Mutating a minibinder against a universal stress protein

The target is a universal stress protein from Verrucomicrobiota, or possibly one domain of it: MKLETMPVRSDPALLSIKKILVPVDFSSLSKKAFKYALRLAQQFKTELTVLHVLEPAVPPSFEGLQIAPPFPEEAPSGAEKNLRTLIDSARTAGVPKVRSLFRRGLASHEIVEAAKDLDVDLIVIAAHGYTGWKYFCICGTAERVVRAAPCPVLVVREKEHEFI

The starting design is a 66-residue minibinder: GPKELTPEELREILEMIRKNAIVTLEEMIEEIFENDDEQSKYYYAQKLRKLYLFYKMVEKQLEEAQ

Predicted structure:
């Protein structure tokens, strides 16, 4: 029995990446994640799904009221326009199978469920969709996706500048 | 070609894969310590195998780009 038949694959083409999922919240960092996903989709000639998850704004502190959800059922028109722009750029870049997907709920849960439902091979995700003072990345959406996803996850971060 | 990932981008992707692998290893160790069952071991082994193969694929691309 030869060792090369057991421990090491000599041809990485046996791992086939066919389907990439890229969640976006339209922040500059999620657009960076989209650019990586797009470049990977070009390189490996994959399908690309651009996912936006509509999260509830804040859970109501008052449970006694029967009211509509705290956010619209449909995506805002700005979100639809932003998704179309990303889809068009992917098509222009030569990714033939690109589509958008909307989900509603907790972002980390919906991202993992979409990855399972679509049988994706790779998730490309920004570290966080917030701007400003929030510094996490350990307990955020990206970490939860890394832990729960059935496939590799590429976490895209903003590089910090260096001081001399 | 002109649209290929740069060596810097490829190195960045390799680091992302390594971080995912570390998290997966931590989860596997925690799960095995708490619940030593064969289904959990298989689940994490498959995740690690996919990460390893993806790492080798990107590593090959980096070698070709340099």
């Amino acid at each position: 029995m030869k060792l090369e038949t057991m421990p090491v694959r000599s041809d990485p083409a046996l791992l086939s990446i066919k389907k990439i999922l890229v969640p976006v919240d339209f922040s500059s960092l999620s657009k960076k994640a989209f650019k990586y996903a797009l470049r990977l989709a070009q390189q490996f000639k994959t399908e690309l799904t651009v996912l936006h998850v509509l999260e509830p704004a804040v859970p109501p502190s008052f449970e006694g009221l029967q009211i509509a959800p705290p956010f619209p059922e449909e995506a805002p028109s700005g979100a639809e326009k932003n998704l179309r722009t990303l889809i068009d750029s992917a098509r222009t870049a030569g990714v033939p199978k690109v589509r958008s997907l909307f989900r509603r709920g907790l972002a980390s849960h919906e991202i993992v469920e979409a990855a399972k439902d679509l049988d994706v091979d790779l998730i490309v995700i920004a570290a966080h969709g917030y701007t400003g003072w929030k510094y996490f990345c350990i307990c955020g959406t990206a970490e939860r996706v890394v832990r729960a996803a059935p496939c590799p996850v590429l976490v895209v971060r903003e590089k910090e500048h260096e001081f001399i | 070609g002109p649209k290929e990932l740069t060596p810097e981008e490829l190195r960045e992707i390799l680091e992302m894969i390594r971080k995912n692998a570390i998290v997966t290893l931590e989860e596997m160790i925690e799960e095995i310590f708490e619940n030593d069952d064969e289904q959990s071991k298989y689940y994490y082994a498959q995740k690690l195998r996919k990460l390893y193969l993806f790492y080798k694929m990107v590593e090959k691309q980096l070698e070709e780009a340099q």

The binder lays two helices against the target. On the first, Ile13, Met16 and Val23 cover target residues including Leu40, Leu154 and Val146, while Glu9 and Glu27 form salt bridges with target Arg39 and Arg147. On the second, Phe54 and Met57 meet a hydrophobic patch around target Ile17. In the binder's opening loop, Leu5 rests against target Arg39.

All structures and changes in binding here are computational predictions, unconfirmed by measurement. Each mutant alters the running best binder, initially the starting design.

1. With lysines in place of Leu53 and Met57, the binder is predicted to underperform the running best. The original side chains touch target Leu15, Ile17 and Phe44, and the mutant has no reliable pose. Losing both hydrophobic groups may be too costly, though neither mutation can be singled out.

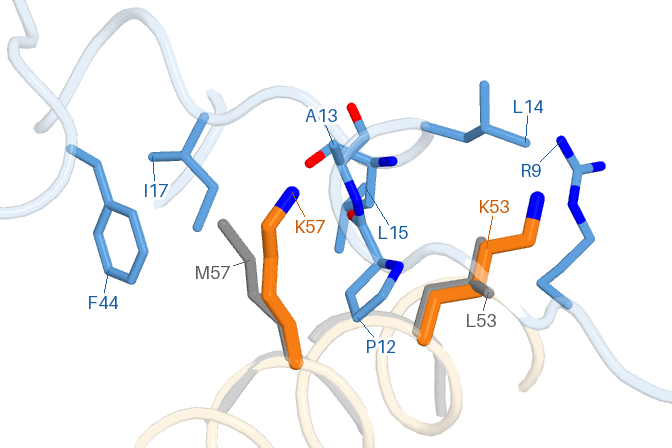
Lysines in place of Leu53 and Met57, overlaid on the earlier pose near target Leu15, Ile17 and Phe44, with old side chains gray, new ones orange and target residues blue. Here and below, any dashes link polar atoms that lie close in one sampled model; the text goes by what most predictions agree on, which may be fewer bonds.

2. Due to phenylalanine in place of Met16, glutamate in place of Ile22 and arginine in place of Met57, the modelled interaction is undermined. The methionines cover target Leu154, Val156, Ile17 and Phe44, while Ile22 has no lasting contact. The mutant's placement is uncertain, leaving the cause open.

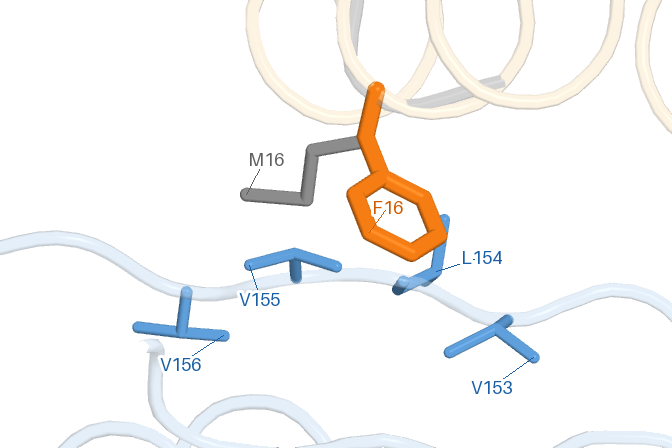
Phenylalanine in place of Met16, overlaid near target Leu154 and Val156.

3. Assuming the binder acquires leucine in place of Glu27, the complex is expected to be more stable. The salt bridge to target Arg147 goes, but leucine still lies against that arginine and also reaches target Val146. Nonpolar packing seems worth more here than the charge pair. The mutation is kept.

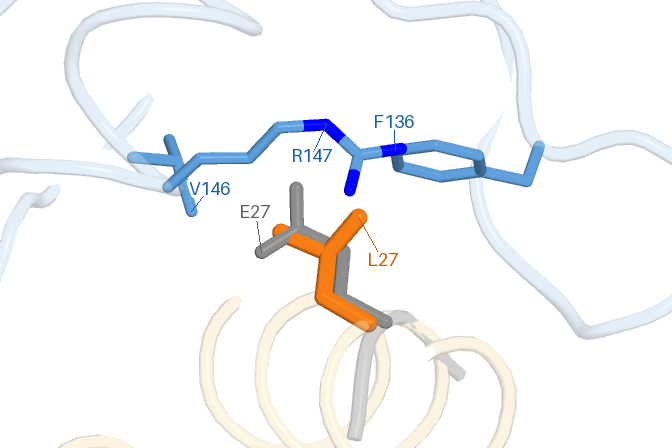
Leucine in place of Glu27, beside target Val146 and Arg147.

4. In the predictions, alanine in place of Glu9 with tyrosine in place of Phe54 appears to compromise binding severely. No dependable pose emerges. Alanine cannot form the salt bridge to target Arg39, and tyrosine brings a hydroxyl toward nonpolar target Ile17 and Leu122, so either could be responsible.

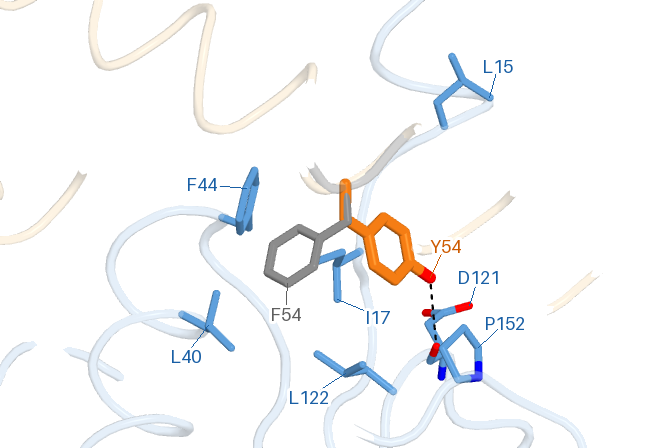
Tyrosine in place of Phe54, near target Ile17 and Leu122.

5. With histidine in place of Leu5, the binder is predicted to fall far behind the running best. Leucine nestles against target Arg39 and Gln43, its backbone hydrogen bonding to the latter. The mutant cannot be placed reliably, suggesting that a polar ring suits this spot poorly.

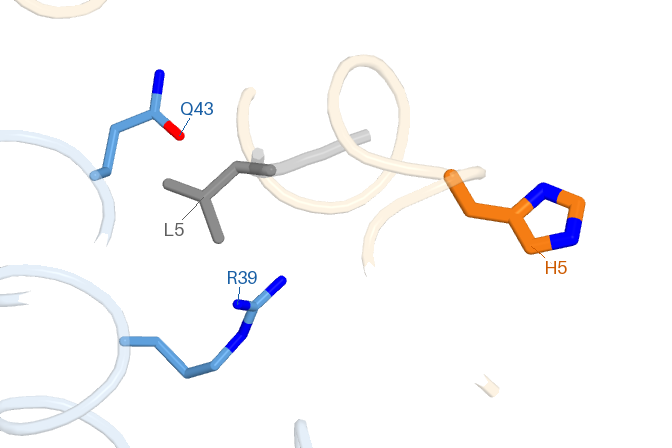
Histidine in place of Leu5, overlaid near target Arg39 and Gln43.

6. Due to glutamate in place of Leu51, the computed interaction is reinforced. Either side chain touches target Pro152, so local packing does not explain the gain, although binder Pro2 picks up a backbone hydrogen bond to target Arg39. This mutant becomes the running best.

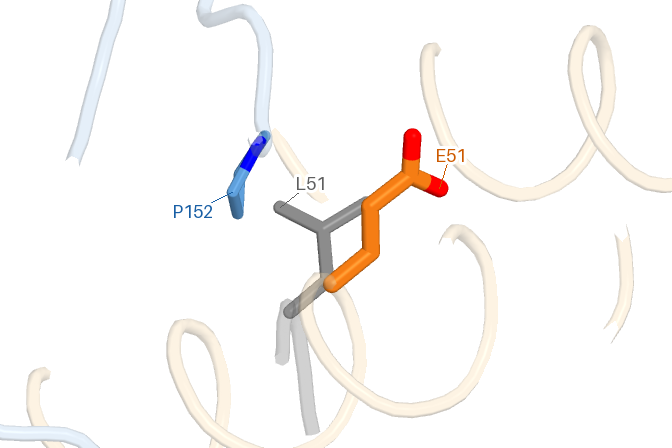
Glutamate in place of Leu51, beside target Pro152.

7. Assuming the binder acquires glutamate in place of Lys3 and histidine in place of Phe54, the complex is expected to be far less stable. No convincing pose is found. Lys3 only grazes the target, whereas Phe54 presses against target Ile17 and Leu122, making the more polar ring the likelier, though unproven, cause.

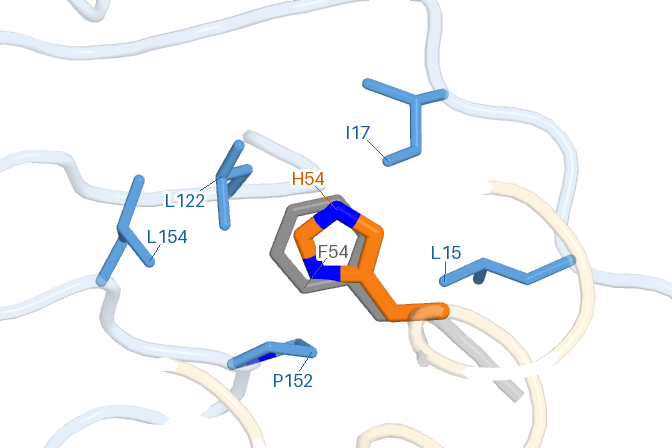
Histidine in place of Phe54, overlaid near target Ile17 and Leu122.

8. As modelled, combining asparagine in place of Glu12 with tyrosines in place of Leu27 and Phe54 appears to compromise binding. Asn12 keeps a hydrogen bond to target Tyr36 but shifts its packing to target His161. Tyr27 meets target Val146 and Arg147, and Tyr54 retains target Ile17 and Leu122. These similar contacts offer no clear explanation.

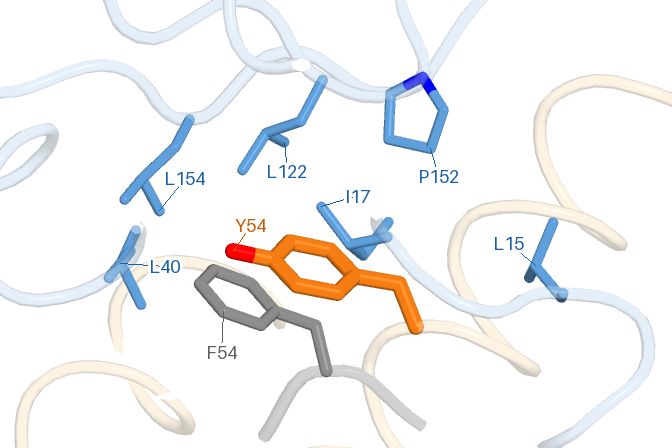
Tyrosine in place of Phe54, among target Ile17, Leu122 and Pro152.

9. With leucine in place of Glu15, the binder is predicted to underperform the running best. The position's contact moves from target Phe163 to target Glu160. A greasy side chain beside a charged one may be a poor exchange.

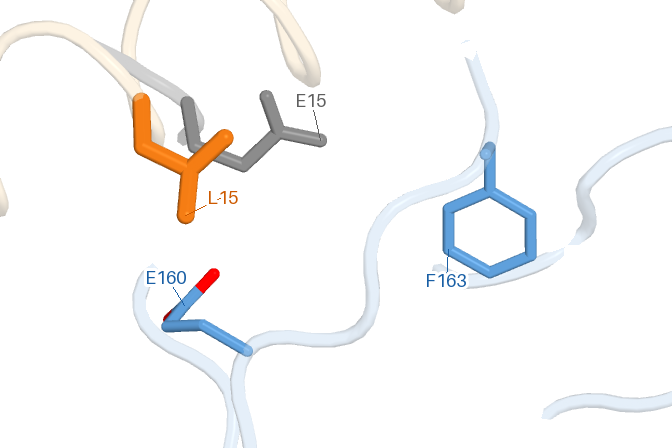
Leucine in place of Glu15, near target Glu160 and Phe163.

10. Glutamine in place of Asn20 leaves the modelled interaction essentially undisturbed. Asparagine hydrogen bonds to the backbone of target Val153 and touches target Val155, while the longer glutamine only brushes them. That particular bond seems dispensable, but the running best keeps Asn20.

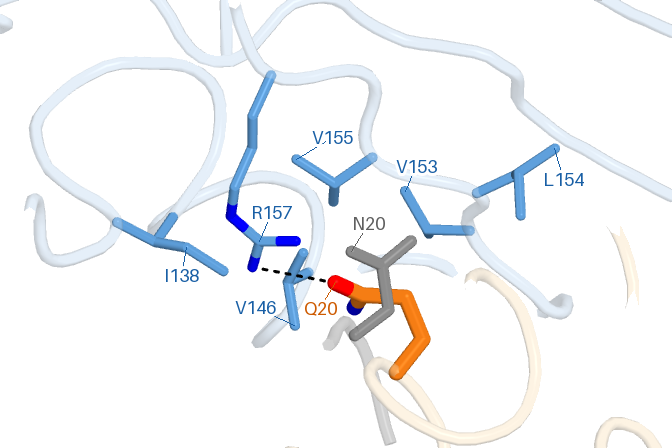
Glutamine in place of Asn20, near target Val153 and Val155.

11. Assuming the binder acquires phenylalanine in place of Leu10 and lysine in place of Met57, the complex is expected to be more stable. Leu10 has no consistent contact, but Phe10 reaches target Gln43 and Phe44. Position 57 lets go of target Ile17 and Phe44 while keeping Leu15. The pose shifts, bringing binder Ile13 and Ile17 onto target Leu40 and Leu154 at the cost of some hydrogen bonds. The new ring may take over packing that methionine supplied. Both mutations are kept.

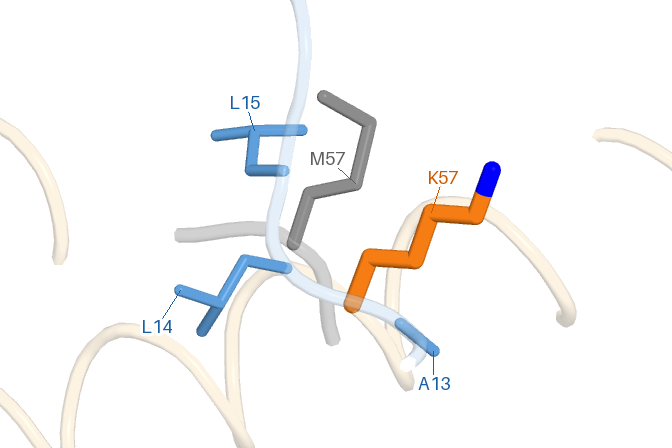
Lysine in place of Met57, beside target Ala13, Leu14 and Leu15.

12. In the predictions, combining phenylalanines in place of Met16 and Met28 with glutamine in place of Val23 appears to boost binding. Phe16 adds target Val156 to the position's contacts with Tyr36, Leu154 and Glu160. Gln23 leaves target Phe136 and scarcely engages. Position 28 moves from target Arg147 to Val146, while binder Leu27, Glu31 and Tyr43 gain contacts with that arginine. Broader aromatic packing may help, but no mutation earns sole credit. All three carry forward.

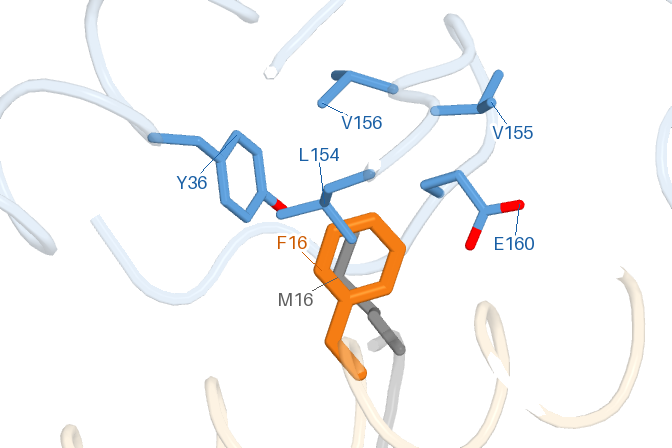
Phenylalanine in place of Met16, among target Tyr36, Leu154 and Val156.

13. With leucine back in place of Phe10, the binder is predicted to trail the running best by a wide margin. The position loses target Gln43 and Phe44, and the binder adopts a different pose. This lone reversal suggests that the larger ring anchors the current arrangement.

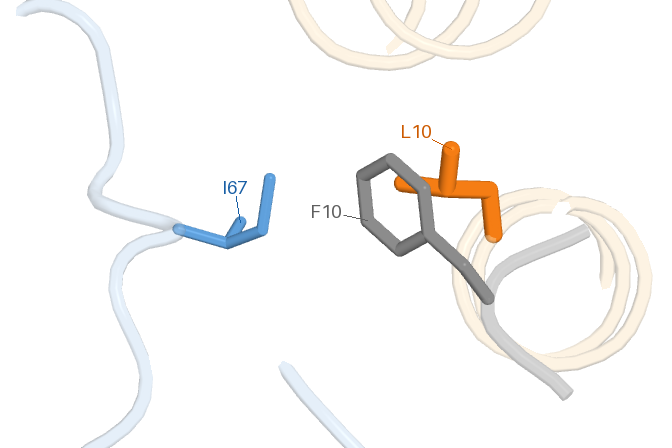
Leucine in place of Phe10, shown in the new pose with target Ile67.

14. Due to leucine in place of Asn20 and valine in place of Phe54, the computed interaction is badly undermined. In the running best, Asn20 hydrogen bonds to the backbone of target Val155, and Phe54 lies against target Leu15 and Pro152. The mutant has no trustworthy pose, perhaps because leucine's side chain cannot make that bond, valine lacks the reach, or both.

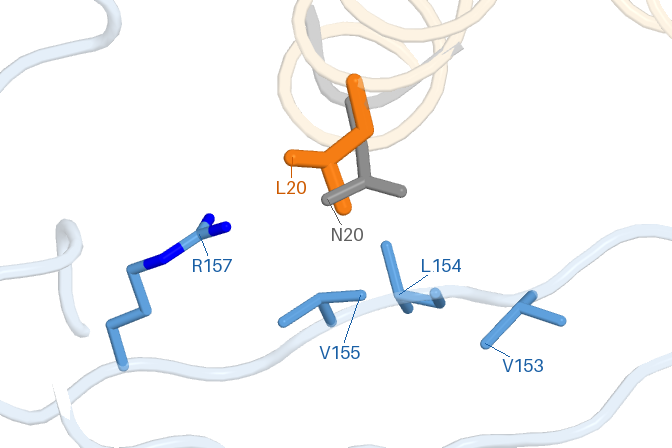
Leucine in place of Asn20, overlaid near target Leu154 and Val155.

15. Assuming the binder acquires valine in place of Leu5 and tryptophan in place of Phe28, the complex is expected to be about as stable as before. Val5 keeps target Arg39 but loses Gln43. Trp28 holds target Val146 and adds Arg147, which binder Leu27 releases. Gains and losses may cancel, and neither mutation is kept.

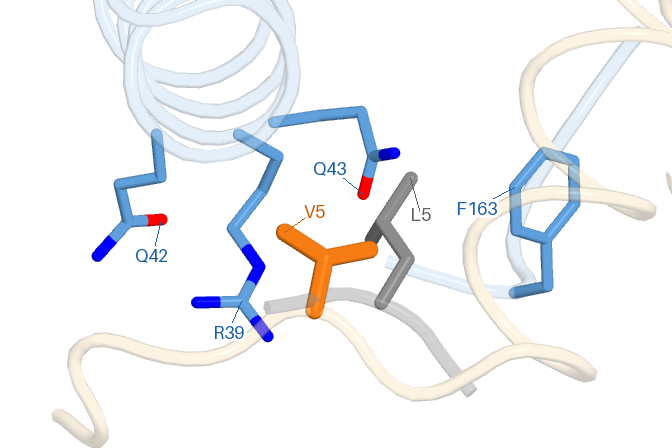
Valine in place of Leu5, near target Arg39 and Gln43.

16. As modelled, tryptophan in place of Lys57 appears to compromise binding severely. Lysine runs along target Ala13, Leu14 and Leu15, whereas tryptophan ends up at target Pro70 in a different pose. The bulky, rigid ring may not fit where a flexible chain does.

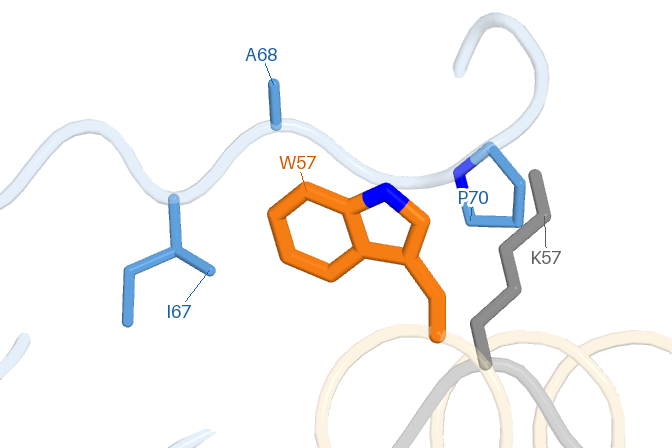
Tryptophan in place of Lys57, shown in the new pose with target Ile67, Ala68 and Pro70.

17. With arginine in place of Glu51, the binder is predicted to underperform the running best. Glutamate only skims target Pro152, while arginine hydrogen bonds to the backbone of target Val146 and Ala149. However, binder Phe16 and Phe28 lose target Val156 and Val146, and binder Tyr43 loses its bond to target Arg147. These losses may outweigh the new contacts.

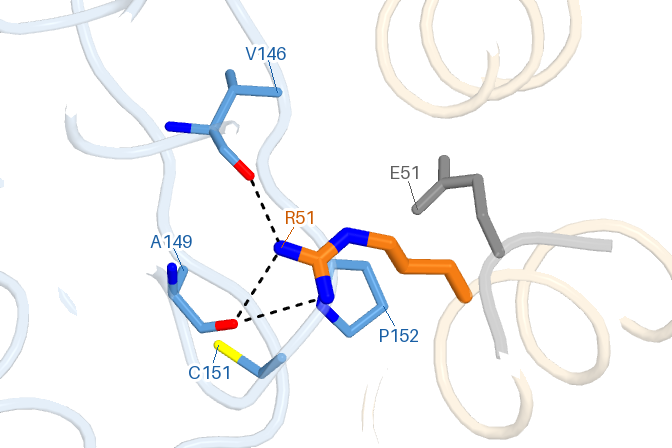
Arginine in place of Glu51, near target Val146, Ala149 and Pro152.

The best design overall is mutant 12, predicted to bind far better than the start, with a confidently modelled interface. It carries Phe10, Phe16, Gln23, Leu27, Phe28, Glu51 and Lys57.

Its sequence is: GPKELTPEEFREILEFIRKNAIQTLELFIEEIFENDDEQSKYYYAQKLRKEYLFYKKVEKQLEEAQ

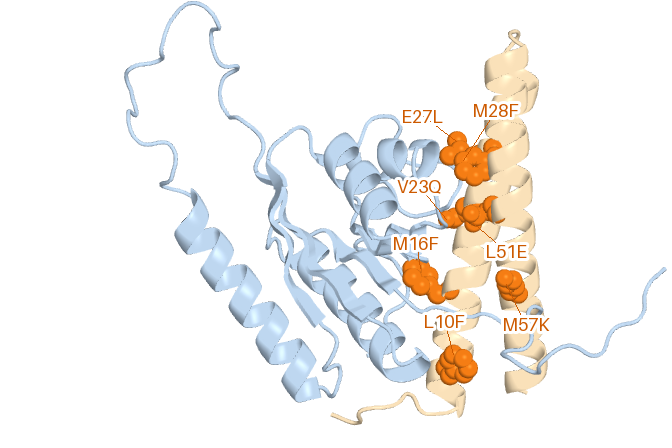
The final complex, with the target pale blue, the binder pale orange and the side chains that differ from the start as orange spheres.

What does this target want? The predictions favor hydrophobic packing along the binder's first helix. Phe10, against target Gln43 and Phe44, has the clearest support, and leucine beats glutamate at position 27 beside target Arg147. Binder Ile13 and Ile17 cover target Leu40. Phe16 near target Leu154 and Phe28 on target Val146 are favored as part of a group of mutations.

Elsewhere on the binder, the predictions favor an aliphatic residue at position 5, phenylalanine at 54, glutamate at 51 and, alongside Phe10, a flexible lysine at 57. Salt bridges from binder Glu9 and Glu31 to target Arg39 and Arg147 flank the packing.

They disfavor histidine at binder position 5, leucine at 10 or 15, arginine at 51 and tryptophan at 57. Every mutant replacing Phe54 also fares worse, though always with other mutations present, so that ring is safest left alone.